The site on this target, a lysozyme inhibitor LprI N-terminal domain-containing protein from Methylobacterium, posed a problem of mixed chemistry. Its helices and loops present aromatic and aliphatic side chains right beside charged ones. A binder has to cover the greasy patches without leaving charges buried and unpaired. All structures and binding outcomes here were computed by a prediction model, not measured.

The target sequence, possibly one domain of the protein: MKGAYPFALAGVAWIAIGTWAEARRASLQEDNPALRAGIEADLASRYCPGLRIDPERFRSFGQAHGLSHEDFFMKRRSAGLKQSIAATTQRLRQTPGSACDRLWADYGTAGHAAQLLKRM

The starting binder, a nanobody: QVQLQESGGGLVQAGGSLRLSCAASGSIFGTIAVGWYRQAPGKQRELLASIFAGVFTDYADSVKDRFTISRDNAKNTVYLQINSLKPEDTAVYYCNSDVTTASGDIDEYWGQGTQVTVSS

Backbone model:
């Protein structure tokens, strides 16, 4: 796992803090925004006309977040992540125009969540 | 019903090449992560290669110089190119994937396997 690092003092972290010495447990993690981003960008590249994965940005994203192929096996992931991906899949099936607009807003070149997609 | 089907195996002389295919069919929306495994008689199944998003690949050290995984989104098919084959590569080759079904469920599937036999 990785961990997780601190700071910051502020926070609620102080309430339970023994410090981060107990460290982290990572894939224990139920939700992982980086995994969601990778999966949703891939879905957009397959089902949204003109959208493609940007290979260099995707590779850099995976490295920065320490992602491996095994992290993308959904059976190893939380019910929350599975539900989020299922919801995105349904929007792509039922209302593809708005679903693709949302995915571009999230993951396009000015994406507020990540920049994993490009237009052809 | 959803199925993964391997093909492309067979008998080949040492030094030869084969291209294995893993095709997903049935009421599917698409595959997420795909892995290729092999199992020789009396041995444990080993992970050889995996792919996500068409660009995020990983390989076992024992094969990384000789094997290449790739994805064709239009056909819902993942390929494993296996080159410079040796008698030790003789095994049943399997693909594994989490598949998003047409109803939006995400489940794990294994193919039934394709035999690769390398003669000296």
């Amino acid at each position: 796992m990785k961990g997780a690092y601190p700071f910051a003092l502020a926070g609620v972290a102080w309430i339970a803090i023994g410090t981060w010495a107990e460290a982290r447990r990572a894939s224990l993690q139920e939700d992982n925004p980086a995994l969601r981003a990778g999966i949703e960008a891939d879905l957009a590249s397959r089902y949204c006309p003109g959208l493609r994965i940007d290979p260099e940005r995707f590779r850099s994203f995976g490295q920065a977040h320490g992602l491996s192929h095994e992290d993308f096996f959904m059976k190893r992931r939380s019910a929350g992540l599975k539900q989020s991906i299922a919801a995105t899949t349904q929007r792509l099936r039922q209302t593809p125009g708005s679903a693709c607009d949302r995915l571009w807003a999230d993951y396009g070149t000015a994406g507020h969540a990540a920049q994993l997609l490009k237009r052809m | 019903q959803v199925q993964l089907q391997e093909s492309g195996g067979g008998l080949v002389q040492a030094g030869g090449s084969l291209r294995l295919s893993c095709a997903a069919s049935g009421s599917i929306f698409g595959t997420i992560a795909v892995g290729w495994y092999r199992q020789a008689p009396g041995k444990q199944r080993e992970l050889l290669a995996s792919i996500f998003a068409g660009v995020f690949t990983d390989y076992a050290d024992s094969v990384k110089d000789r094997f290449t995984i790739s994805r064709d989104n239009a056909k819902n098919t993942v390929y494993l190119q296996i080159n410079s084959l040796k008698p030790e590569d003789t095994a049943v080759y399997y693909c594994n994937s989490d598949v998003t079904t047409a109803s939006g469920d995400i489940d794990e599937y294994w193919g039934q396997g394709t035999q690769v036999t390398v003669s000296s």

Numbering runs sequentially along each chain rather than following an antibody scheme. Every substitution was made in the binder, on the best design so far.

## Mutant 1: A33Y, V34E, F52V

Predicted binding was reduced by A33Y, V34E and F52V together. In CDR2, F52 had rested against target G38, I39, D42, F58 and F72, whereas valine met H69 and F73 in a shifted pose. In CDR1, Y33 kept only target F73 of alanine's partners, and E34 gained a salt bridge to target R46. Losing the large ring may have unseated the binder, though these substitutions could not be separated.

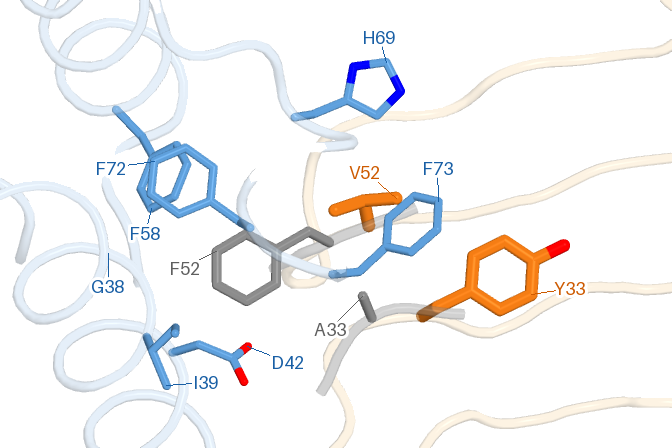
F52V and A33Y near target I39, F58, H69, F72 and F73, with old side chains gray, new ones orange and target residues blue. Here and below, any dashes link polar atoms that lie close in one sampled model; the description keeps to bonds found in a majority of the models.

## Mutant 2: T31I

T31I in CDR1 was predicted to be neutral and was not kept. The backbone hydrogen bond from position 31 to target R46 disappeared, leaving isoleucine just grazing that arginine. Binder N76 bonded to R46 instead, which may have compensated.

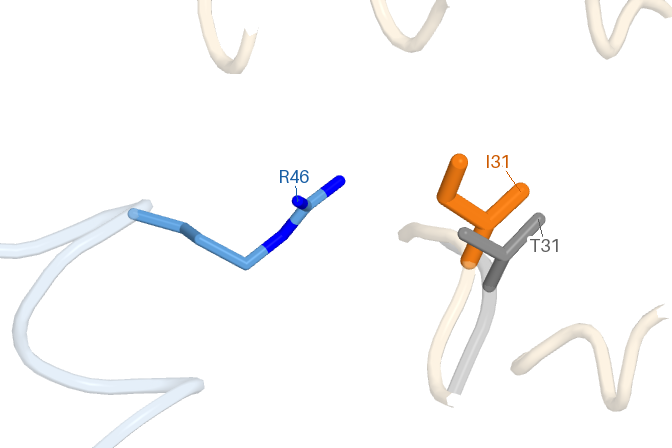
T31I beside target R46.

## Mutant 3: F29W

With F29W in CDR1, computed binding went down. Phenylalanine had nestled among target L43, Y47, T89, L92 and R93, with its backbone hydrogen-bonded to Y47. Tryptophan lost both L43 and that bond, suggesting that the larger ring could not settle as deeply.

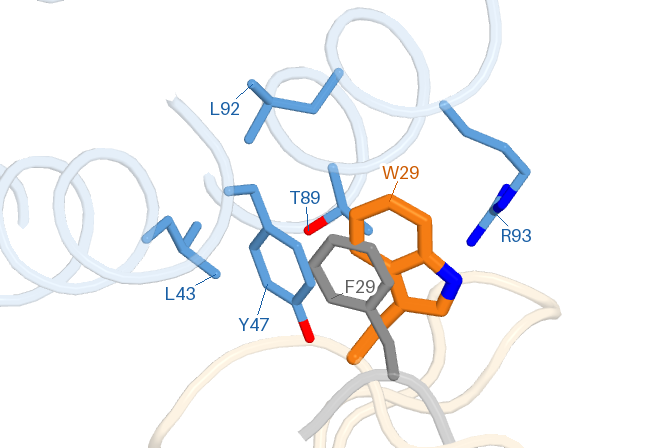
F29W among target L43, Y47, T89, L92 and R93.

## Mutant 4: F56Y, D58E, T100V

The combination of F56Y, D58E and T100V improved predicted binding and became the best design so far. In CDR2, Y56 stayed against target F58, traded S68 and H69 for R59 and G62, and hydrogen-bonded to the L67 backbone. Binder D58 had lacked a steady partner, but the longer glutamate reached target S68 and bonded to the H69 backbone. In CDR3, V100 touched target T89 as threonine had. The new hydrogen bonds plausibly helped, but no substitution could be credited alone.

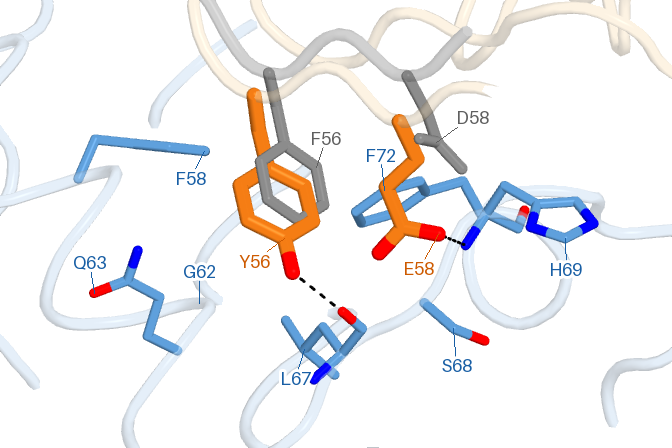
F56Y and D58E near target F58, G62, L67, S68 and H69.

## Mutant 5: I106R

I106R in CDR3 made the nanobody less likely to bind, by the model. Isoleucine had leaned on target M74, K82 and I85, while arginine only brushed its neighbors, including R76 and K82. A positive charge probably suited this greasy patch with its basic rim poorly.

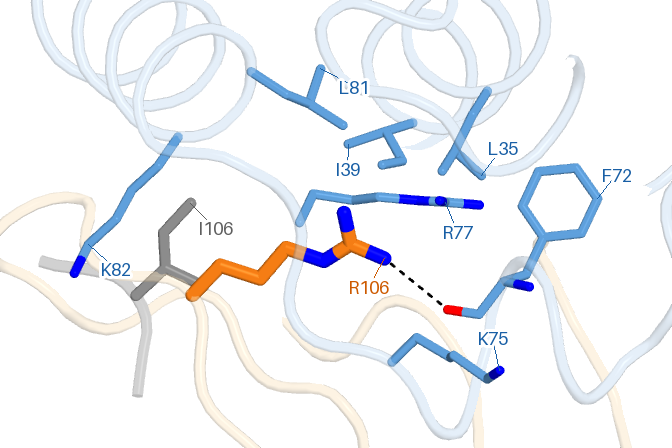
I106R near target I39, F72, R77, L81 and K82.

## Mutant 6: S103R

Predicted binding was unchanged by S103R in CDR3, which was set aside. Serine had scarcely reached target R93, and arginine found no steady partner. The side chain presumably faced solvent, where a charge costs little.

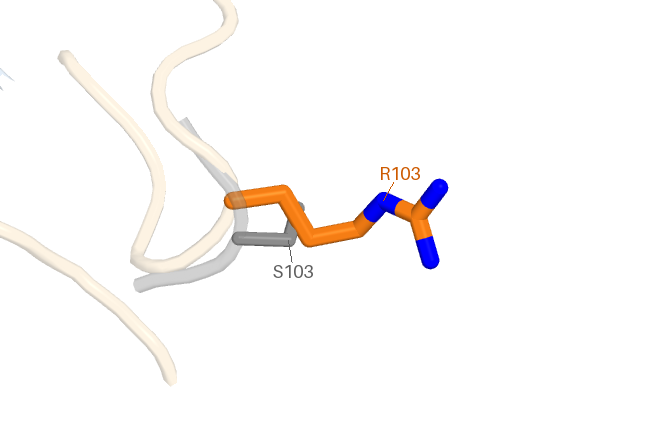
S103R, with no target residue close enough to be drawn.

## Mutant 7: V34T

V34T in CDR1 was predicted to be beneficial and was carried forward. Valine had only grazed target F73, and threonine, similar in shape but polar, only grazed H69. Binder I32 gained target F72 and binder F52 gained L67, while other contacts lapsed. The effect may have been indirect, since position 34's own contacts did not explain it.

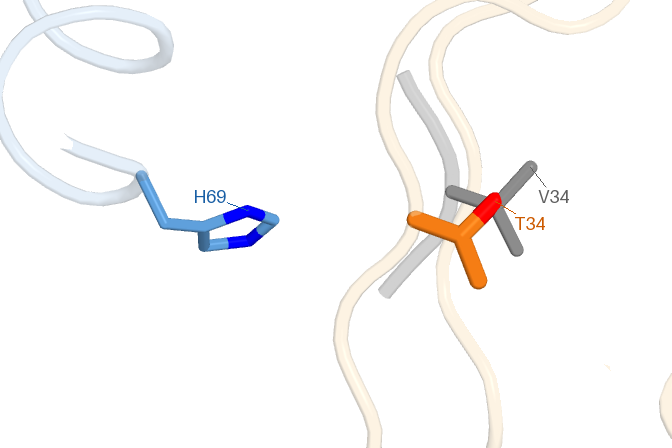
V34T beside target H69.

## Mutant 8: F29K

Computed binding went down with F29K. Lysine kept target Y47 but gave up L43, T89, L92 and R93, and its backbone bond moved from Y47 to R46. A flexible, charged chain was probably a poor filler for this largely nonpolar pocket. With bulkier tryptophan also falling short, both shape and chemistry seemed to matter.

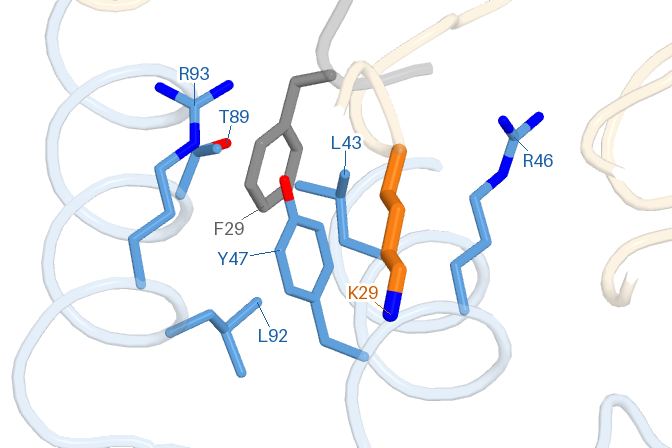
F29K among target L43, R46, Y47, T89, L92 and R93.

## Mutant 9: G104L

G104L in CDR3 left predicted binding about where it was and was not retained. Glycine had hovered near target I85, A86, T89 and R93, and leucine settled onto T89 and Q90. Covering these polar side chains apparently offered little, and the contacts gained in mutant 7 were lost.

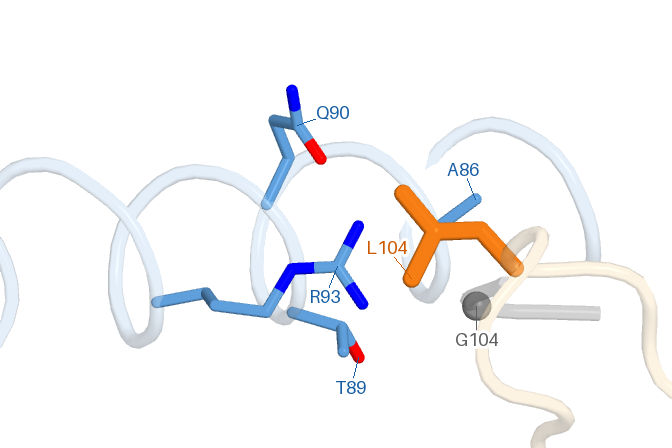
G104L near target A86, T89, Q90 and R93.

## Mutant 10: T34E, V55A, I106F

Together, T34E, V55A and I106F were predicted to destabilize the complex greatly. E34 had no steady target partner. In CDR2, V55 had touched target I53 and F58 and made a backbone bond to R59, but alanine kept only F58. F106 added target I39 and K82 to I85. An unpaired charge, a thinner CDR2 contact or an oversized ring could each have contributed.

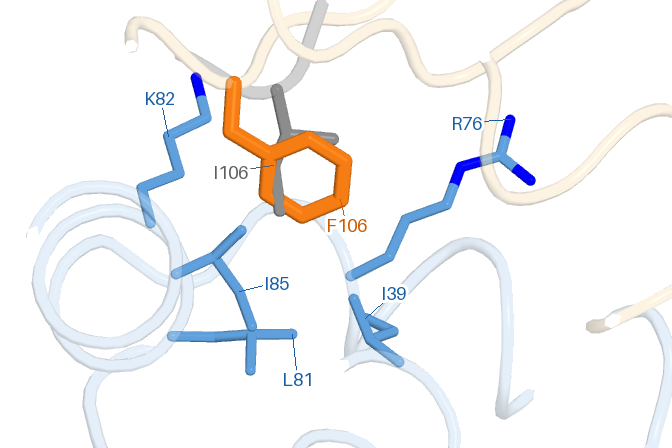
I106F near target I39, L81, K82 and I85.

## Mutant 11: N96S

N96S in CDR3 was predicted to be neutral, so asparagine stayed. It had lain against target F73, whereas the shorter serine made no lasting contact. That touch apparently contributed little.

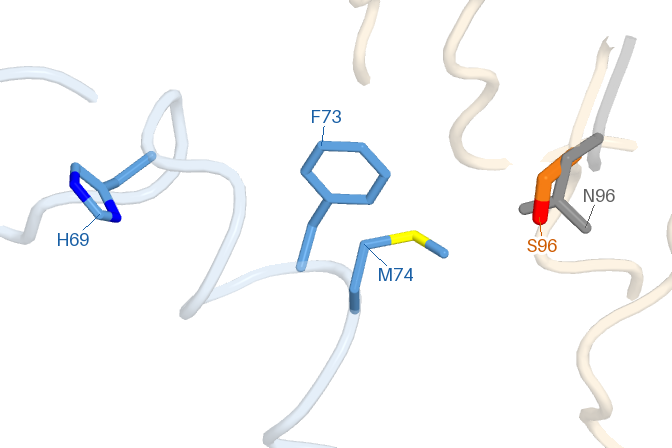
N96S near target H69, F73 and M74.

## Mutant 12: Y56F, E58R, D98E

Y56F, E58R and D98E jointly reduced predicted binding. Without its hydroxyl, binder residue 56 lost target R59, G62 and the bond to L67, moving toward S68 and H69. Binder R58 formed a salt bridge with target E70. In CDR3, E98 left target F72 and F73 and switched its salt bridge from R76 to R77. The new ion pairs seemingly did not repay the lost packing, though the blame could not be assigned.

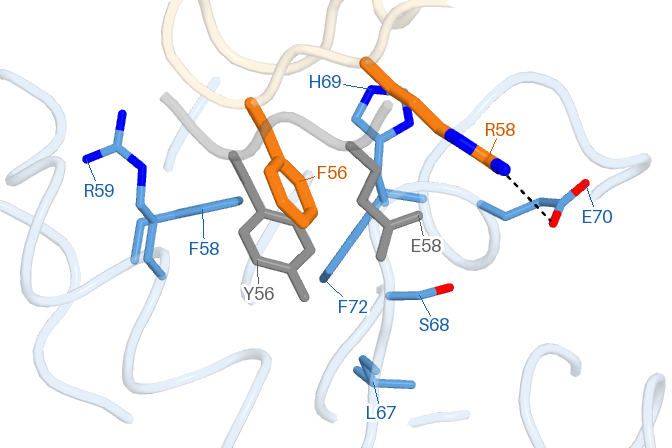
Y56F and E58R near target F58, R59, L67, S68, H69 and E70.

## Mutant 13: G30R, S50P, Y56S

Computed binding went down sharply with G30R, S50P and Y56S. In CDR1, R30 spread over target L43, R46 and Y47, while neighboring binder F29 lost its backbone bond. In CDR2, P50 added target E70 and F73 to H69. S56 abandoned all of tyrosine's contacts and merely skimmed H69. Removing that ring was a plausible cause, but so were proline's rigidity and an arginine placed beside target R46.

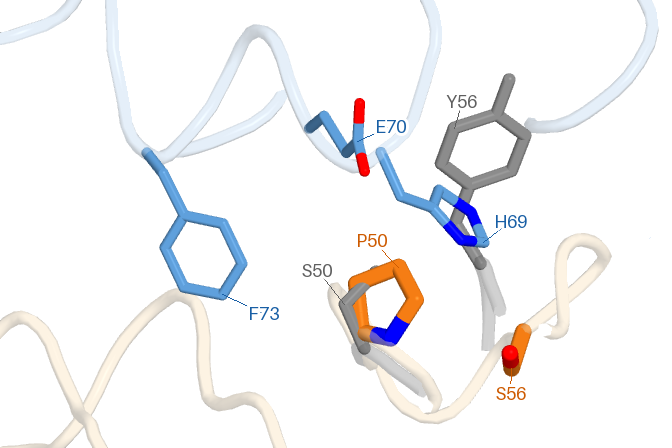
Y56S and S50P near target H69, E70 and F73, with the old binder laid onto the new pose.

## Mutant 14: A33P, G54D, T101G

The mutant carrying A33P, G54D and T101G was far less likely to bind, by the model. Position 33 moved from target F72 to F73, while D54 in CDR2 and G101 in CDR3 stayed as uninvolved as their predecessors. The pose shifted, and binder F29 lost target T89, L92 and its bond to Y47. Adding proline and exchanging glycines both alter backbone freedom, so distorted loops may have been responsible.

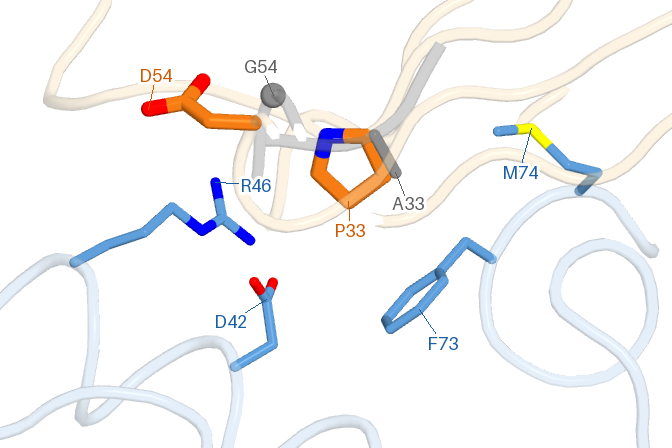
A33P and G54D near target D42, R46, F73 and M74, with the old binder laid onto the new pose.

## Mutant 15: D98N

Computed binding went up with D98N, giving a new best design so far. Aspartate had touched target F72 and F73 and paired with R76. Asparagine kept F72 and hydrogen-bonded to R77, while binder D107 gained a salt bridge to target K82. A neutral amide may be cheaper to bury beside aromatic rings than a carboxylate, even one with an ionic partner.

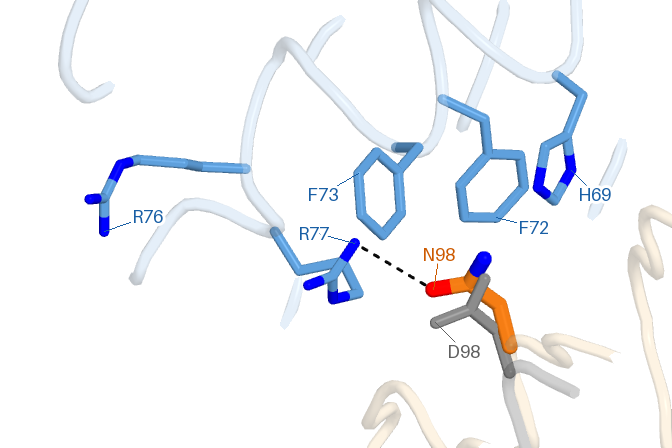
D98N near target F72, F73, R76 and R77.

## Mutant 16: F29Y, E58P, G104I

F29Y, E58P and G104I were predicted to be deleterious as a group. Y29 held target Y47 and T89 but lost L43, L92 and R93. P58 let go of target S68, while I104 lay on A86, T89 and R93. The looser fit at position 29 echoed the earlier replacements there, although tyrosine was never tested alone.

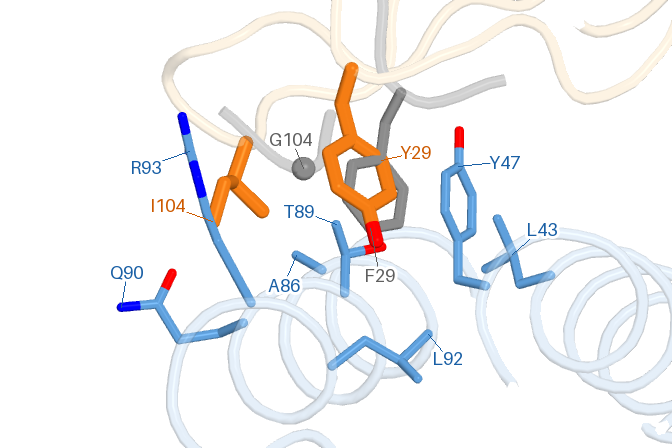
F29Y and G104I near target L43, Y47, A86, T89, L92 and R93.

## Mutant 17: I106L

I106L was predicted to stabilize the complex and was kept. Isoleucine had contacted target I39, R77 and K82, whereas leucine lay against R77, L81 and I85. Binder V100 also regained target T89. Since the two residues are isomers, branching farther from the backbone probably gave a better fit to the aliphatic patch.

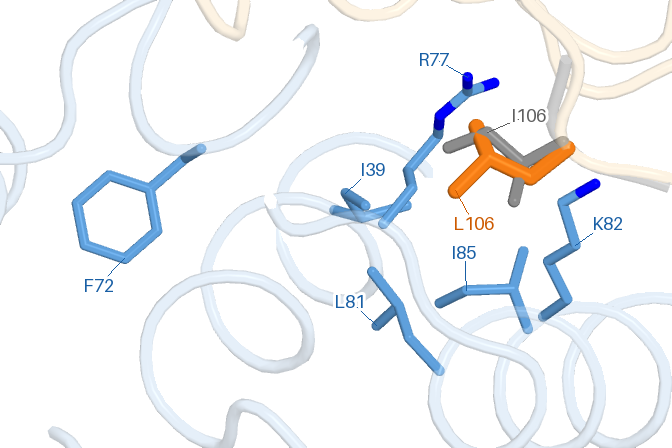
I106L near target I39, R77, L81, K82 and I85.

## Mutant 18: F52S

Predicted binding was reduced by F52S. The ring had been surrounded by target L35, G38, I39, F58, L67 and F73. Serine kept only F73 and added a hydrogen bond to D42. The pose shifted, pulling binder F29 off target L43 and Y47. This single substitution supported the suspicion from mutant 1 that F52 anchored the binder.

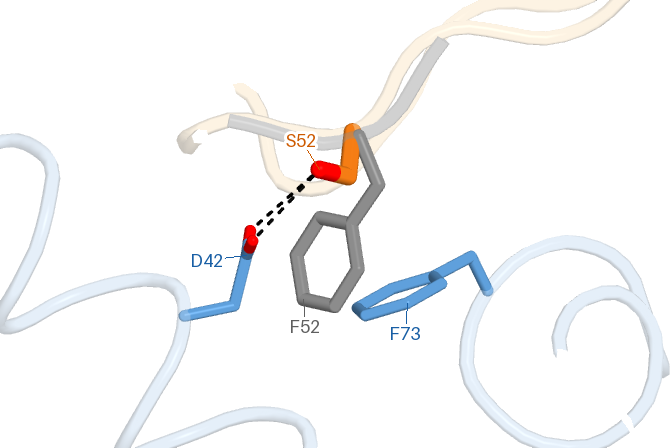
F52S near target D42 and F73, with the old binder laid onto the new pose.

## Mutant 19: A33L

With A33L, predicted binding was essentially unchanged, and alanine was retained. Leucine touched target F72 instead of F73, and neighboring binder I32 made the same switch. The extra bulk seemed to rearrange the aromatic contacts without improving them.

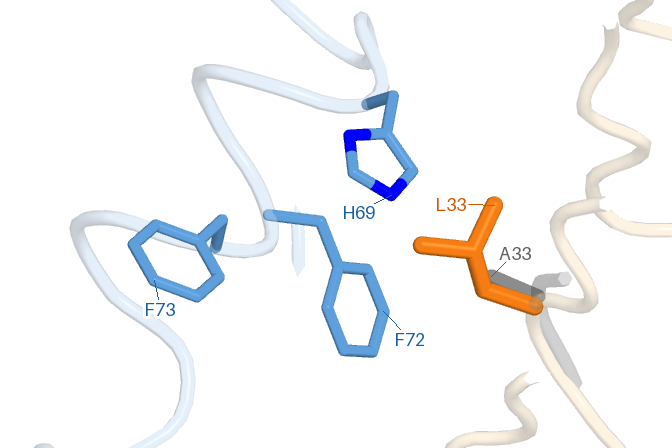
A33L near target H69, F72 and F73.

## The final design

The best design overall was mutant 17, carrying V34T, F56Y, D58E, D98N, T100V and I106L. Its predicted binding was greatly improved over the start, and the model was confident in its interface.

Its sequence: QVQLQESGGGLVQAGGSLRLSCAASGSIFGTIATGWYRQAPGKQRELLASIFAGVYTEYADSVKDRFTISRDNAKNTVYLQINSLKPEDTAVYYCNSNVVTASGDLDEYWGQGTQVTVSS

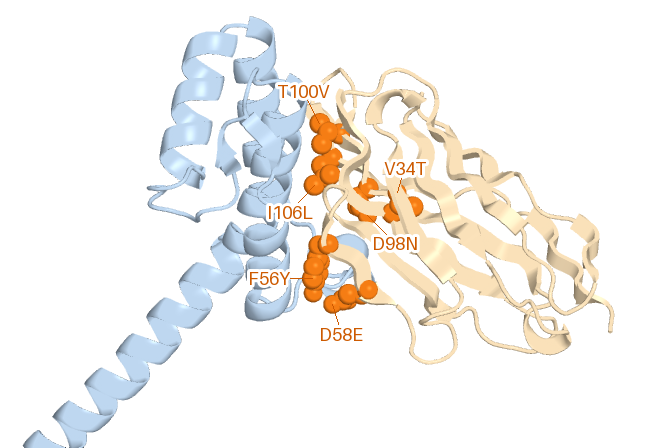
The whole final complex, with the target pale blue, the binder pale orange and side chains that differ from the start as orange spheres.

## What this target wants

The predictions favored two phenylalanine anchors: binder F29 among target L43, Y47, T89, L92 and R93, and binder F52 in the hydrophobic hollow lined by L35, I39, F58, L67 and F73. Tyrosine appeared to suit position 56, covering target F58 while hydrogen-bonding to nearby backbone, though it was only varied in combinations.

In CDR3, the model preferred leucine at 106 against target L81 and I85, and neutral asparagine at 98 beside the target's aromatic rings. Small, polar threonine was favored at 34. Salt bridges from binder R71, D107 and E108 to target D42, K82 and R77, respectively, completed the modelled interface but were never tested directly. Positions 31, 33, 96, 103 and 104 each tolerated a single substitution without a predicted gain.

The predictions argued against replacing either anchor or putting a positive charge at 29 or 106. Glutamate at 34 and new prolines appeared only in combinations with reduced predicted binding, so they deserve caution. Overall, the model favored closely fitted nonpolar side chains and neutral hydrogen bonding, and an extra salt bridge was no guarantee of better predicted binding.